Scientist: The target is the putative protein adenylyltransferase MJ1217 from Methanocaldococcus jannaschii: MKTLSEIKEILRKHKKILKEKYKVKSIAIFGSYAREEQKETSDIDILIDYYEPISLLKLIELENYLSDLLGIKVDLITKNSIHNPYVKKSIEEDLIYI

The starting design is a 92-residue minibinder: SYEVIVIITLDGDEAEARLSVDGVELPVEAEVVPEDSDMSADIDIKYEDGVLRFYLKRRASDKELAKRLVEKALKMHYNIEDTNVRVFFIHQ

In silico complex, binder last:
């Protein structure tokens, strides 16, 4: 099971590809991995922001890329998909930007 | 688990889509993309103003991709998980 520190380093190392190929404006970890409460079966929660609205096809392609890169199932969401203010506040409390 | 039915009807350059979750229909729209579209697959979905919009190539048939896209859309925008998605392509 990878640590938060290992995951951050892998993402940092690939930040250029994420920006240039996948048009990612920003990327952050949240949820159990950010709180270091993850189990071996835990998905990693990743929040991204784009310069423009993203299609779900491109989002799934990026999710697959990140899952392969980390060796962990990634649950990728975007900033603008968070409609519930309580969920938004909870996520914002955990954010670890790369 | 939620029962999700997706029906996509393609007739030349026209498309229609219906999506229901446990029998309740969600607002969806569909359109056929041009043949020279740079879309990397035969189906895509965007969420805009409370509507799921399907973008389809004329000969779209990839049920597994459609299932994955719908599952992601429902989770992200409707907070609906644990779904059993069935997709039907009707070519007229």
């Amino acid at each position: 099971m990878k640590t938060l520190s290992e995951i951050k380093e892998i993402l940092r190392k690939h930040k250029k590809i994420l920006k240039e190929k996948y048009k990612v404006k920003s990327i952050a970890i949240f949820g159990s991995y950010a709180r270091e409460e993850q189990k071996e079966t835990s998905d990693i929660d990743i929040l991204i922001d784009y310069y423009e609205p993203i299609s779900l096809l491109k989002l799934i392609e990026l999710e697959n890329y990140l899952s392969d890169l980390l060796g962990i199932k990634v649950d990728l969401i975007t900033k603008n998909s968070i409609h519930n203010p309580y969920v938004k506040k909870s996520i914002e409390e955990d954010l670890i930007y790369i | 688990s939620y029962e999700v039915i997706v029906i996509i009807t393609l007739d030349g350059d026209e498309a229609e889509a219906r999506l229901s979750v446990d029998g309740v229909e969600l607002p969806v729209e569909a359109e056929v993309v041009p043949e020279d579209s740079d879309m990397s697959a035969d189906i895509d979905i965007k969420y805009e103003d409370g509507v799921l919009r399907f973008y389809l190539k004329r000969r779209a048939s990839d049920k597994e991709l459609a299932k994955r896209l719908v599952e992601k859309a429902l989770k992200m925008h409707y907070n609906i998980e644990d779904t059993n998605v069935r997709v039907f392509f009707i070519h007229q």

What does the site look like?

Colleague: It centres on a hydrophobic helical patch, target Leu56, Leu57, Leu59 and Ile60, bordered by polar residues including Ser55, Glu63, Asp75, Thr78 and Ser81. The binder brings its fourth strand alongside target Ser55 and Leu56 and lays its helix across the patch. All the structures and outcomes here are computed predictions, untested by experiment.

Scientist: Binder Ile45, in that strand, touches target Leu56 and shares a backbone hydrogen bond with it. What does p.Ile45Met do?

Colleague: The design ranks about level with the start, which stays in place. Methionine keeps both interactions, as expected of another hydrophobic side chain on the same backbone.

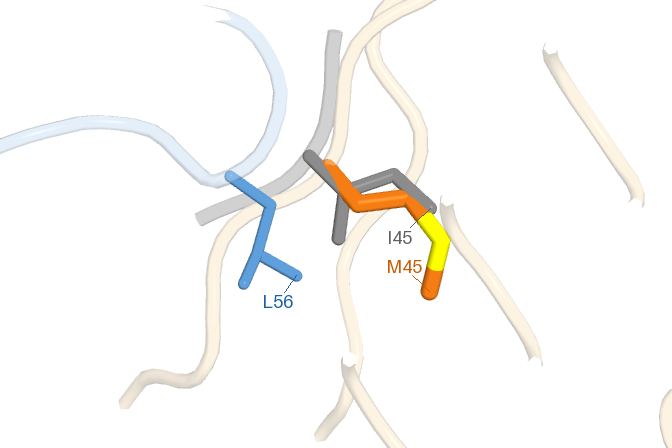
Binder p.Ile45Met beside target Leu56, with the old side chain gray, the new one orange and the target's residues blue. In every panel, a dashed line is a polar contact in that particular model; the text goes by what most predictions agree on, which may be fewer bonds.

Scientist: And p.Ile43Tyr + p.Arg68Gln + p.Leu69Ala? Strand residue Ile43 grazes target Leu57. In the binder's helix, Arg68 touches target Ile60 and hydrogen-bonds to Asn64, while Leu69 contacts target Leu56, Leu57 and Ile60.

Colleague: The ranking hardly moves, so the start is retained. All three new residues make only glancing contact. Binder Lys46 and Glu48 gain packing around target Pro53, which may compensate.

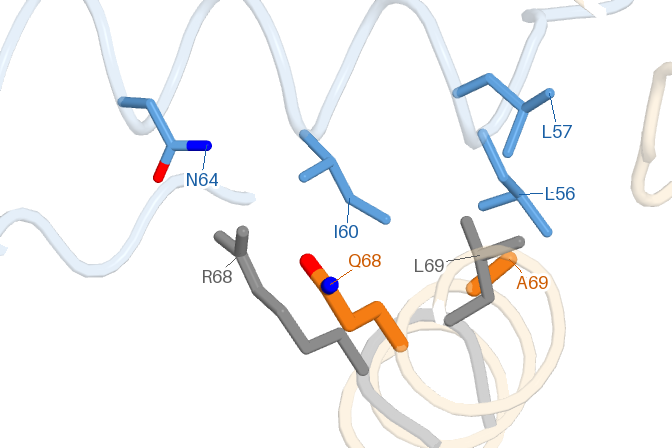
Binder p.Arg68Gln + p.Leu69Ala with target Leu56, Leu57, Ile60 and Asn64.

Scientist: What about p.Ala41Glu + p.Ile45Met + p.His77Phe? The binder's loop residue Ala41 rests on target Leu57, Ile45 on target Leu56, and helix residue His77 on target Ser81.

Colleague: It ranks higher and becomes the best design so far. The pose shifts, and Phe77 lies against target Leu56, Leu59 and Thr78, while Glu41 and Met45 keep their predecessors' partners. A nonpolar ring among leucines is a plausible reason, though this design cannot separate the three substitutions.

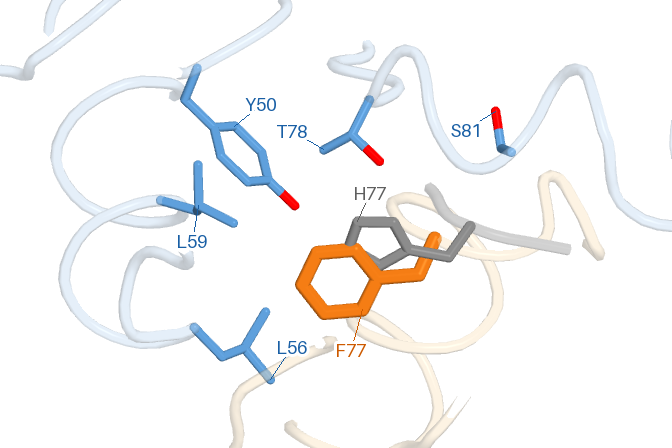
Binder p.His77Phe, with the old binder overlaid on the new pose, near target Leu56, Leu59, Thr78 and Ser81.

Scientist: Binder Ser40, in a loop, only brushes target Leu57. How does p.Ser40Pro fare?

Colleague: It is a predicted gain and is carried forward. Pro40 packs against target Leu57, and elsewhere binder Val24 and Leu26 reach target Tyr86, while binder Ala73 meets target Leu56. The added packing or a stiffer loop might contribute, but the cause is uncertain.

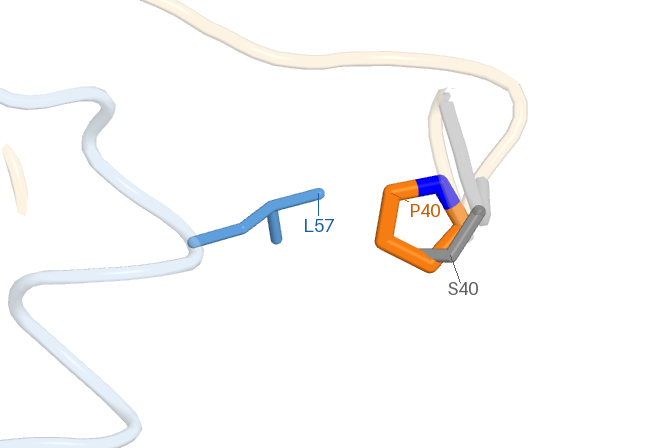
Binder p.Ser40Pro next to target Leu57.

Scientist: What happens with p.Asp11Glu? Asp11, in the binder's first strand, has no lasting contact with the target.

Colleague: The ranking is essentially unchanged, and Asp11 stays. Glutamate keeps the charge and likewise makes no steady contact.

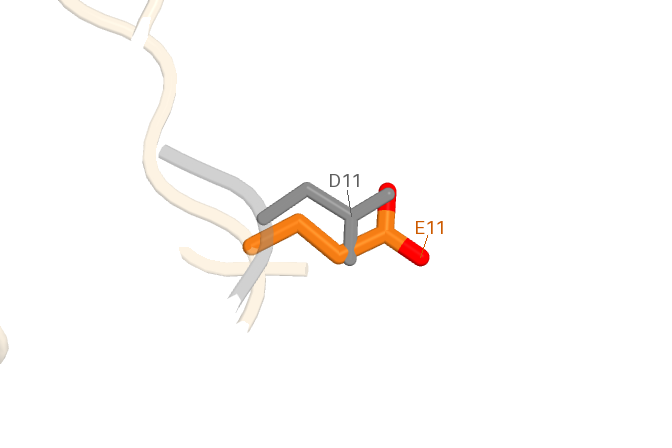
Binder p.Asp11Glu, with no target residue near enough to draw.

Scientist: Binder Pro40 now sits against target Leu57. What comes of p.Pro40Trp?

Colleague: It roughly ties with the best design so far, which keeps proline. Tryptophan finds no steady partner on the target, suggesting that neither proline's ring nor its contact is essential.

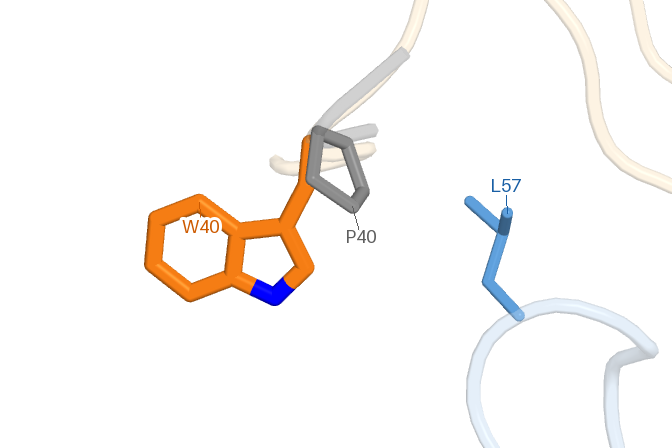
Binder p.Pro40Trp with target Leu57.

Scientist: Just past the binder's helix, Asn79 touches target Ile77 and Val87. What about p.Asn79Gln?

Colleague: It ranks about the same and is not kept. Glutamine only skims target Ile77, Ser81 and Ile82. Binder Tyr47 gains a hydrogen bond to target His83 while packing on target Tyr86 is lost, so the changes may cancel.

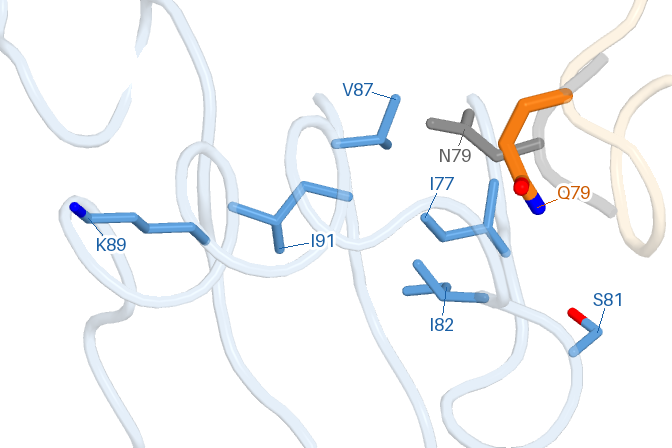
Binder p.Asn79Gln among target Ile77, Ser81, Ile82 and Val87.

Scientist: And p.Tyr2Lys? Tyr2, in the binder's first strand, just reaches target Lys88.

Colleague: There is no clear predicted change, so Tyr2 remains. Lysine has no steady contact, and binder Val24 and Leu26 leave target Tyr86, so that peripheral packing seems dispensable.

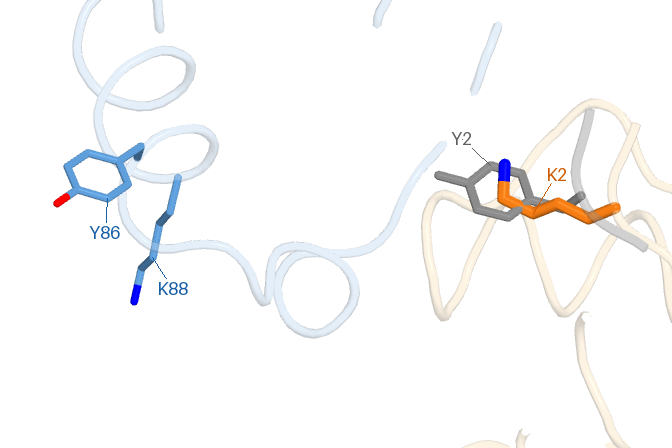
Binder p.Tyr2Lys near target Tyr86 and Lys88.

Scientist: Asp44, in the binder's fourth strand, hydrogen-bonds to target Ser55 and the backbone of Leu56 and Leu57, and also packs against Leu57. What does p.Asp44Tyr do?

Colleague: It ranks far lower and is dropped. Tyrosine holds no steady contact, and binder Pro40 and Glu41 lose target Leu57 too. A carboxylate suits the exposed backbone NH groups at the start of a helix, so aspartate probably caps the target's helix in a way a bulky ring cannot.

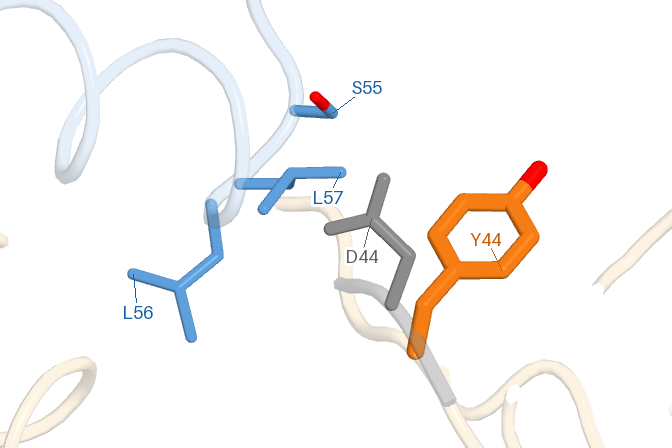
Binder p.Asp44Tyr with target Ser55, Leu56 and Leu57.

Scientist: How about p.Tyr2Lys + p.Ser37Glu + p.Phe77Tyr? Binder Tyr2 grazes target Lys88, loop residue Ser37 has no steady partner, and Phe77 contacts target Leu56, Leu59 and Thr78.

Colleague: The predicted loss is large, and none is kept. Lys2 and Glu37 make no lasting contact, while Tyr77 trades target Leu59 for Ser81. Since p.Tyr2Lys alone is neutral, the added hydroxyl, the new loop charge or the combination could be responsible.

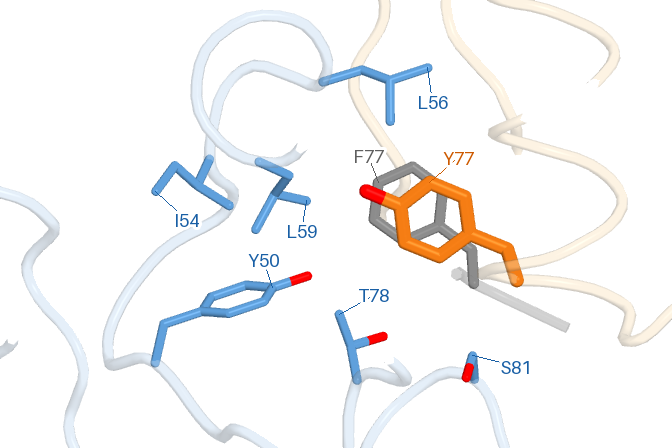
Binder p.Phe77Tyr amid target Leu56, Leu59, Thr78 and Ser81.

Scientist: Consider p.Met45Val + p.Tyr47Ser + p.Met76Thr. On the binder's strand, Met45 pairs with target Leu56 and Tyr47 touches target Asn80. Its helix residue Met76 contacts target Leu59, Ile60, Glu63 and Leu76, with backbone hydrogen bonding to Thr78.

Colleague: This design ranks far worse and is set aside. Val45 preserves the pairing and Ser47 hydrogen-bonds to target Ser81, but Thr76 retains only target Leu59. Short, branched threonine lacks methionine's reach and suits helices less well. That is a likely cause, although it is not isolated.

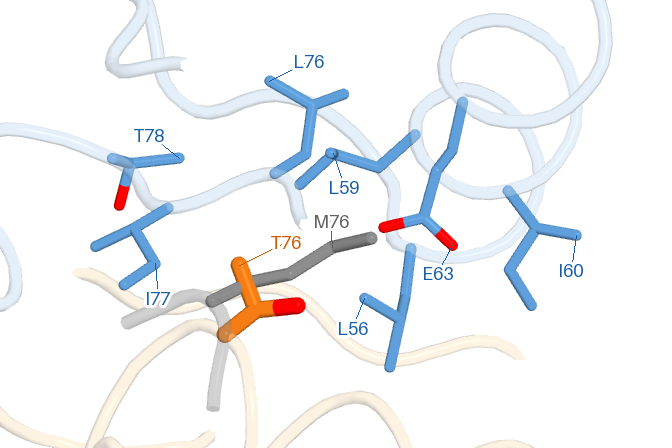
Binder p.Met76Thr with target Leu59, Ile60, Glu63, Leu76 and Thr78.

Scientist: What about p.Asp44Ser, replacing the aspartate that bonds to target Ser55 and the backbone of Leu56 and Leu57?

Colleague: It underperforms by a wide margin in silico, so Asp44 stays. Serine merely brushes target Ser55 and Leu57, without the hydrogen bonds. With both a small polar residue and a large aromatic one falling short, aspartate's charge and geometry appear to matter.

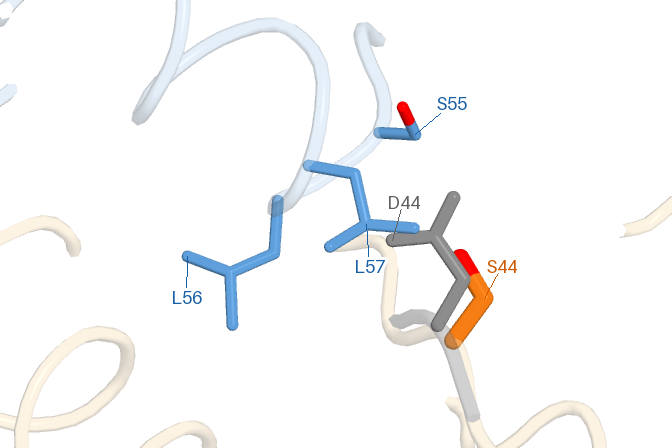
Binder p.Asp44Ser beside target Ser55, Leu56 and Leu57.

Scientist: In the binder's helix, Leu69 lies against target Leu56 and Leu57. How does p.Leu69Asn compare?

Colleague: It ranks slightly better, making it the best design so far. Asn69 keeps only target Leu56, and binder Lys46 loses target Ile54. The contacts do not explain this small gain.

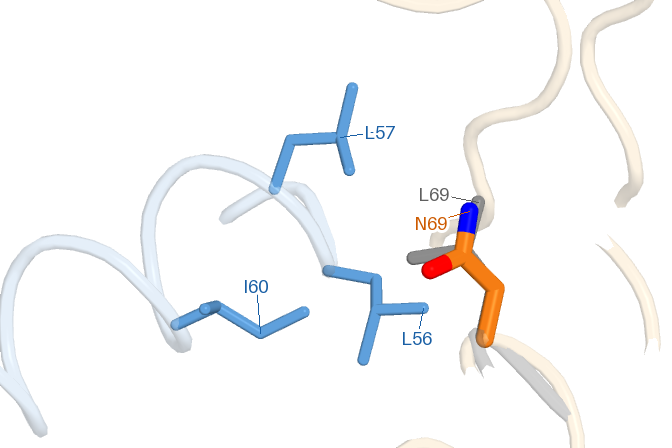
Binder p.Leu69Asn facing target Leu56, Leu57 and Ile60.

Scientist: And p.Ser20Thr + p.Met45Ile + p.Asn69Leu? Ser20, in the binder's second strand, has no steady contact, while Met45 and Asn69 both touch target Leu56.

Colleague: That is a predicted loss, and it is not adopted. Thr20 stays out of contact, Ile45 keeps methionine's interactions, and Leu69 regains target Leu57, while binder Ala73 loses target Leu56. Undoing the asparagine may account for part of the drop.

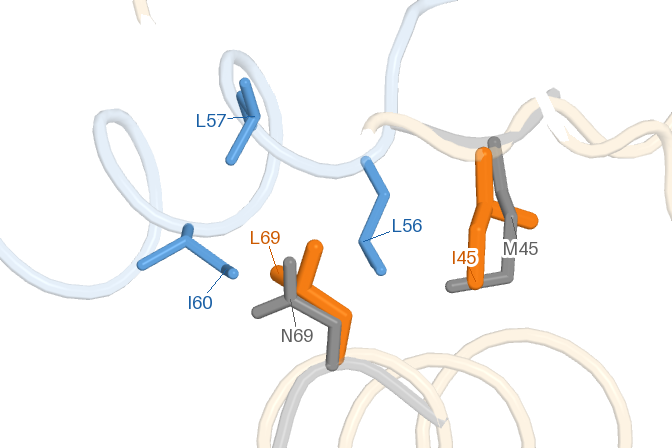
Binder p.Met45Ile + p.Asn69Leu with target Leu56, Leu57 and Ile60.

Scientist: Lys72, in the binder's helix, leans on target Ile60 and forms a salt bridge with Glu63. What does p.Lys72Leu give?

Colleague: A similar ranking, so lysine is retained. Leucine still covers target Ile60, and binder Lys75 now forms salt bridges with target Glu63 and Asp75, perhaps making up for the missing charge.

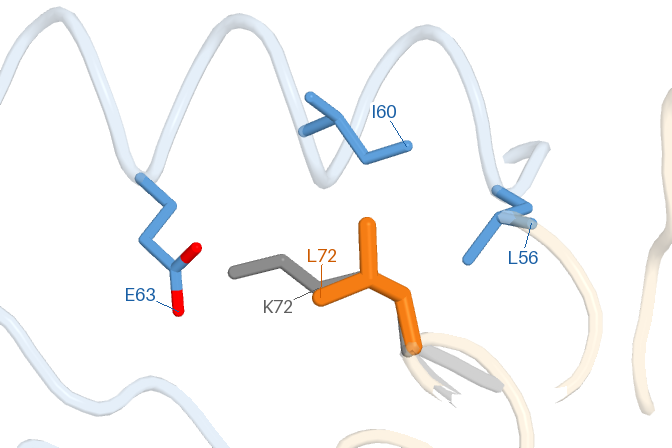
Binder p.Lys72Leu near target Leu56, Ile60 and Glu63.

Scientist: What of p.Glu25Ala + p.Lys75Gln + p.Tyr78Glu? Binder loop residue Glu25 grazes target Tyr86. In the helix, Lys75 touches target Asp75 and Ile77, and Tyr78 meets target Asn84 through packing and a backbone hydrogen bond.

Colleague: It ranks far lower and is discarded. The binder cannot be placed reliably, so its new contacts are unknown. Removing a positive charge near target Asp75 and swapping an aromatic ring for an acid might both hurt, but neither can be singled out.

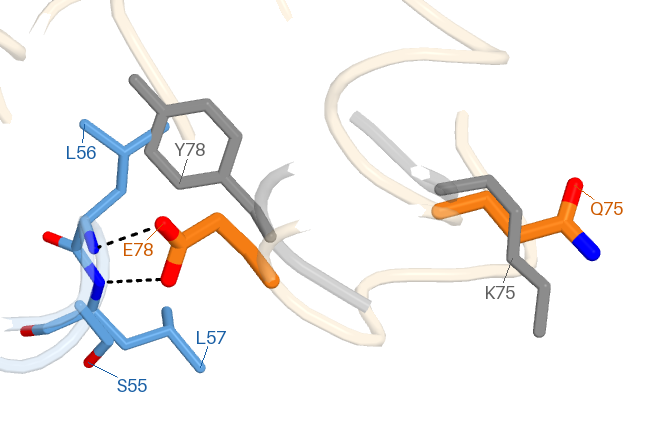
Binder p.Lys75Gln + p.Tyr78Glu, with the old binder overlaid on the new pose and target Ser55, Leu56 and Leu57 drawn.

Scientist: What does p.Phe77Tyr do alone? Binder Phe77 contacts target Leu56, Leu59 and Thr78, and shares a backbone hydrogen bond with Ser81.

Colleague: It comes out about even, and phenylalanine stays. Tyrosine keeps both leucines and the Ser81 bond, adding hydrogen bonds to the backbone of target Ile54 and Leu56, which probably satisfy its hydroxyl. The earlier large loss may therefore reflect p.Ser37Glu or the combination, though that design also has leucine at binder position 69.

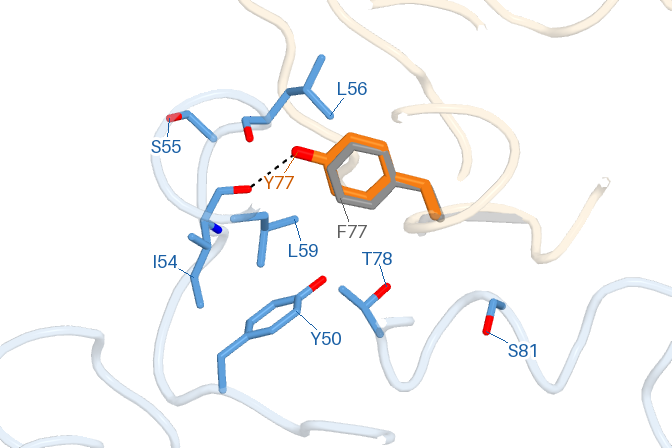
Binder p.Phe77Tyr with target Ile54, Leu56, Leu59, Thr78 and Ser81.

Scientist: And p.Phe77His, replacing that same ring against target Leu56, Leu59 and Thr78?

Colleague: The result is a large predicted loss, so Phe77 is kept. Histidine touches and hydrogen-bonds to target Thr78 but loses both leucines. This suggests that covering them with a larger, less polar ring matters, and supports a role for p.His77Phe in the earlier gain.

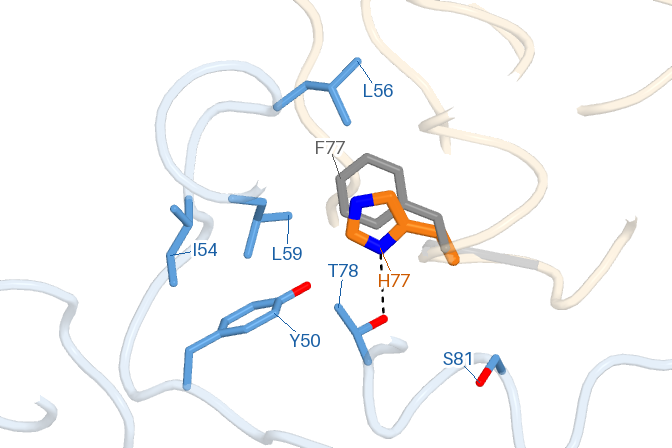
Binder p.Phe77His among target Leu56, Leu59, Thr78 and Ser81.

Scientist: Binder Asn69 touches target Leu56. How does p.Asn69Met fare?

Colleague: It underperforms in silico, leaving asparagine in place. Methionine reaches target Leu56 and Leu57, as leucine does, but binder Lys75 loses target Ile77 and binder Tyr78 loses target Asn84. A larger hydrophobic side chain here may alter how the helix sits.

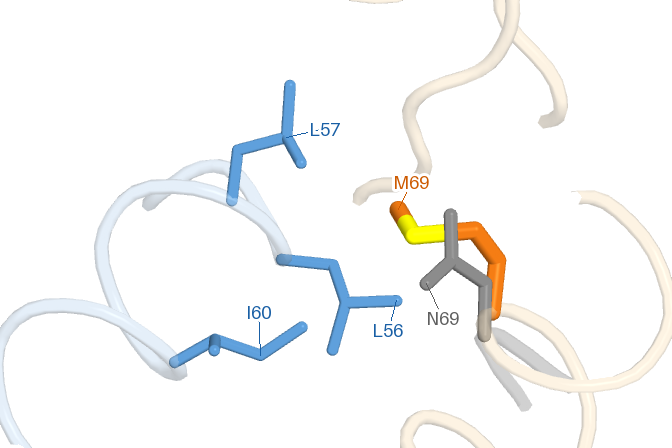
Binder p.Asn69Met beside target Leu56, Leu57 and Ile60.

Scientist: Which design is best overall?

Colleague: The one carrying p.Ser40Pro + p.Ala41Glu + p.Ile45Met + p.Leu69Asn + p.His77Phe. It ranks far higher than the start, and its interface is predicted with confidence. Its sequence is: SYEVIVIITLDGDEAEARLSVDGVELPVEAEVVPEDSDMPEDIDMKYEDGVLRFYLKRRASDKELAKRNVEKALKMFYNIEDTNVRVFFIHQ

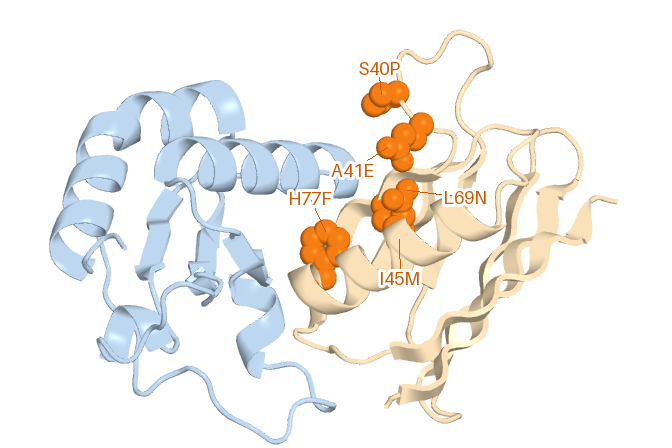
The final complex, with the target pale blue, the binder pale orange and side chains that differ from the start as orange spheres.

Scientist: So what does this target want from a binder?

Colleague: The predictions favor a polar anchor beside a well-covered hydrophobic patch. Binder Asp44 supplies the anchor, bonding to target Ser55 and the backbone of Leu56 and Leu57. Next to it, binder position 45 pairs with the target's backbone and accepts isoleucine or methionine. At binder position 77, phenylalanine or tyrosine covers target Leu56 and Leu59. The long side chain of binder Met76 probably matters too, though that evidence comes from combined substitutions.

Elsewhere on the binder, they favor proline or tryptophan over serine at position 40, and asparagine over methionine, and slightly over leucine, at 69. Position 72 can meet target Ile60 with either lysine or leucine.

They argue against serine or tyrosine at binder position 44, histidine at 77, and replacing Glu25, Lys75 and Tyr78 together with alanine, glutamine and glutamate. Extra hydrophobic contact does not always raise the ranking, so the predicted priority is to preserve the aspartate's hydrogen bonds and keep an aromatic ring against the target's leucines.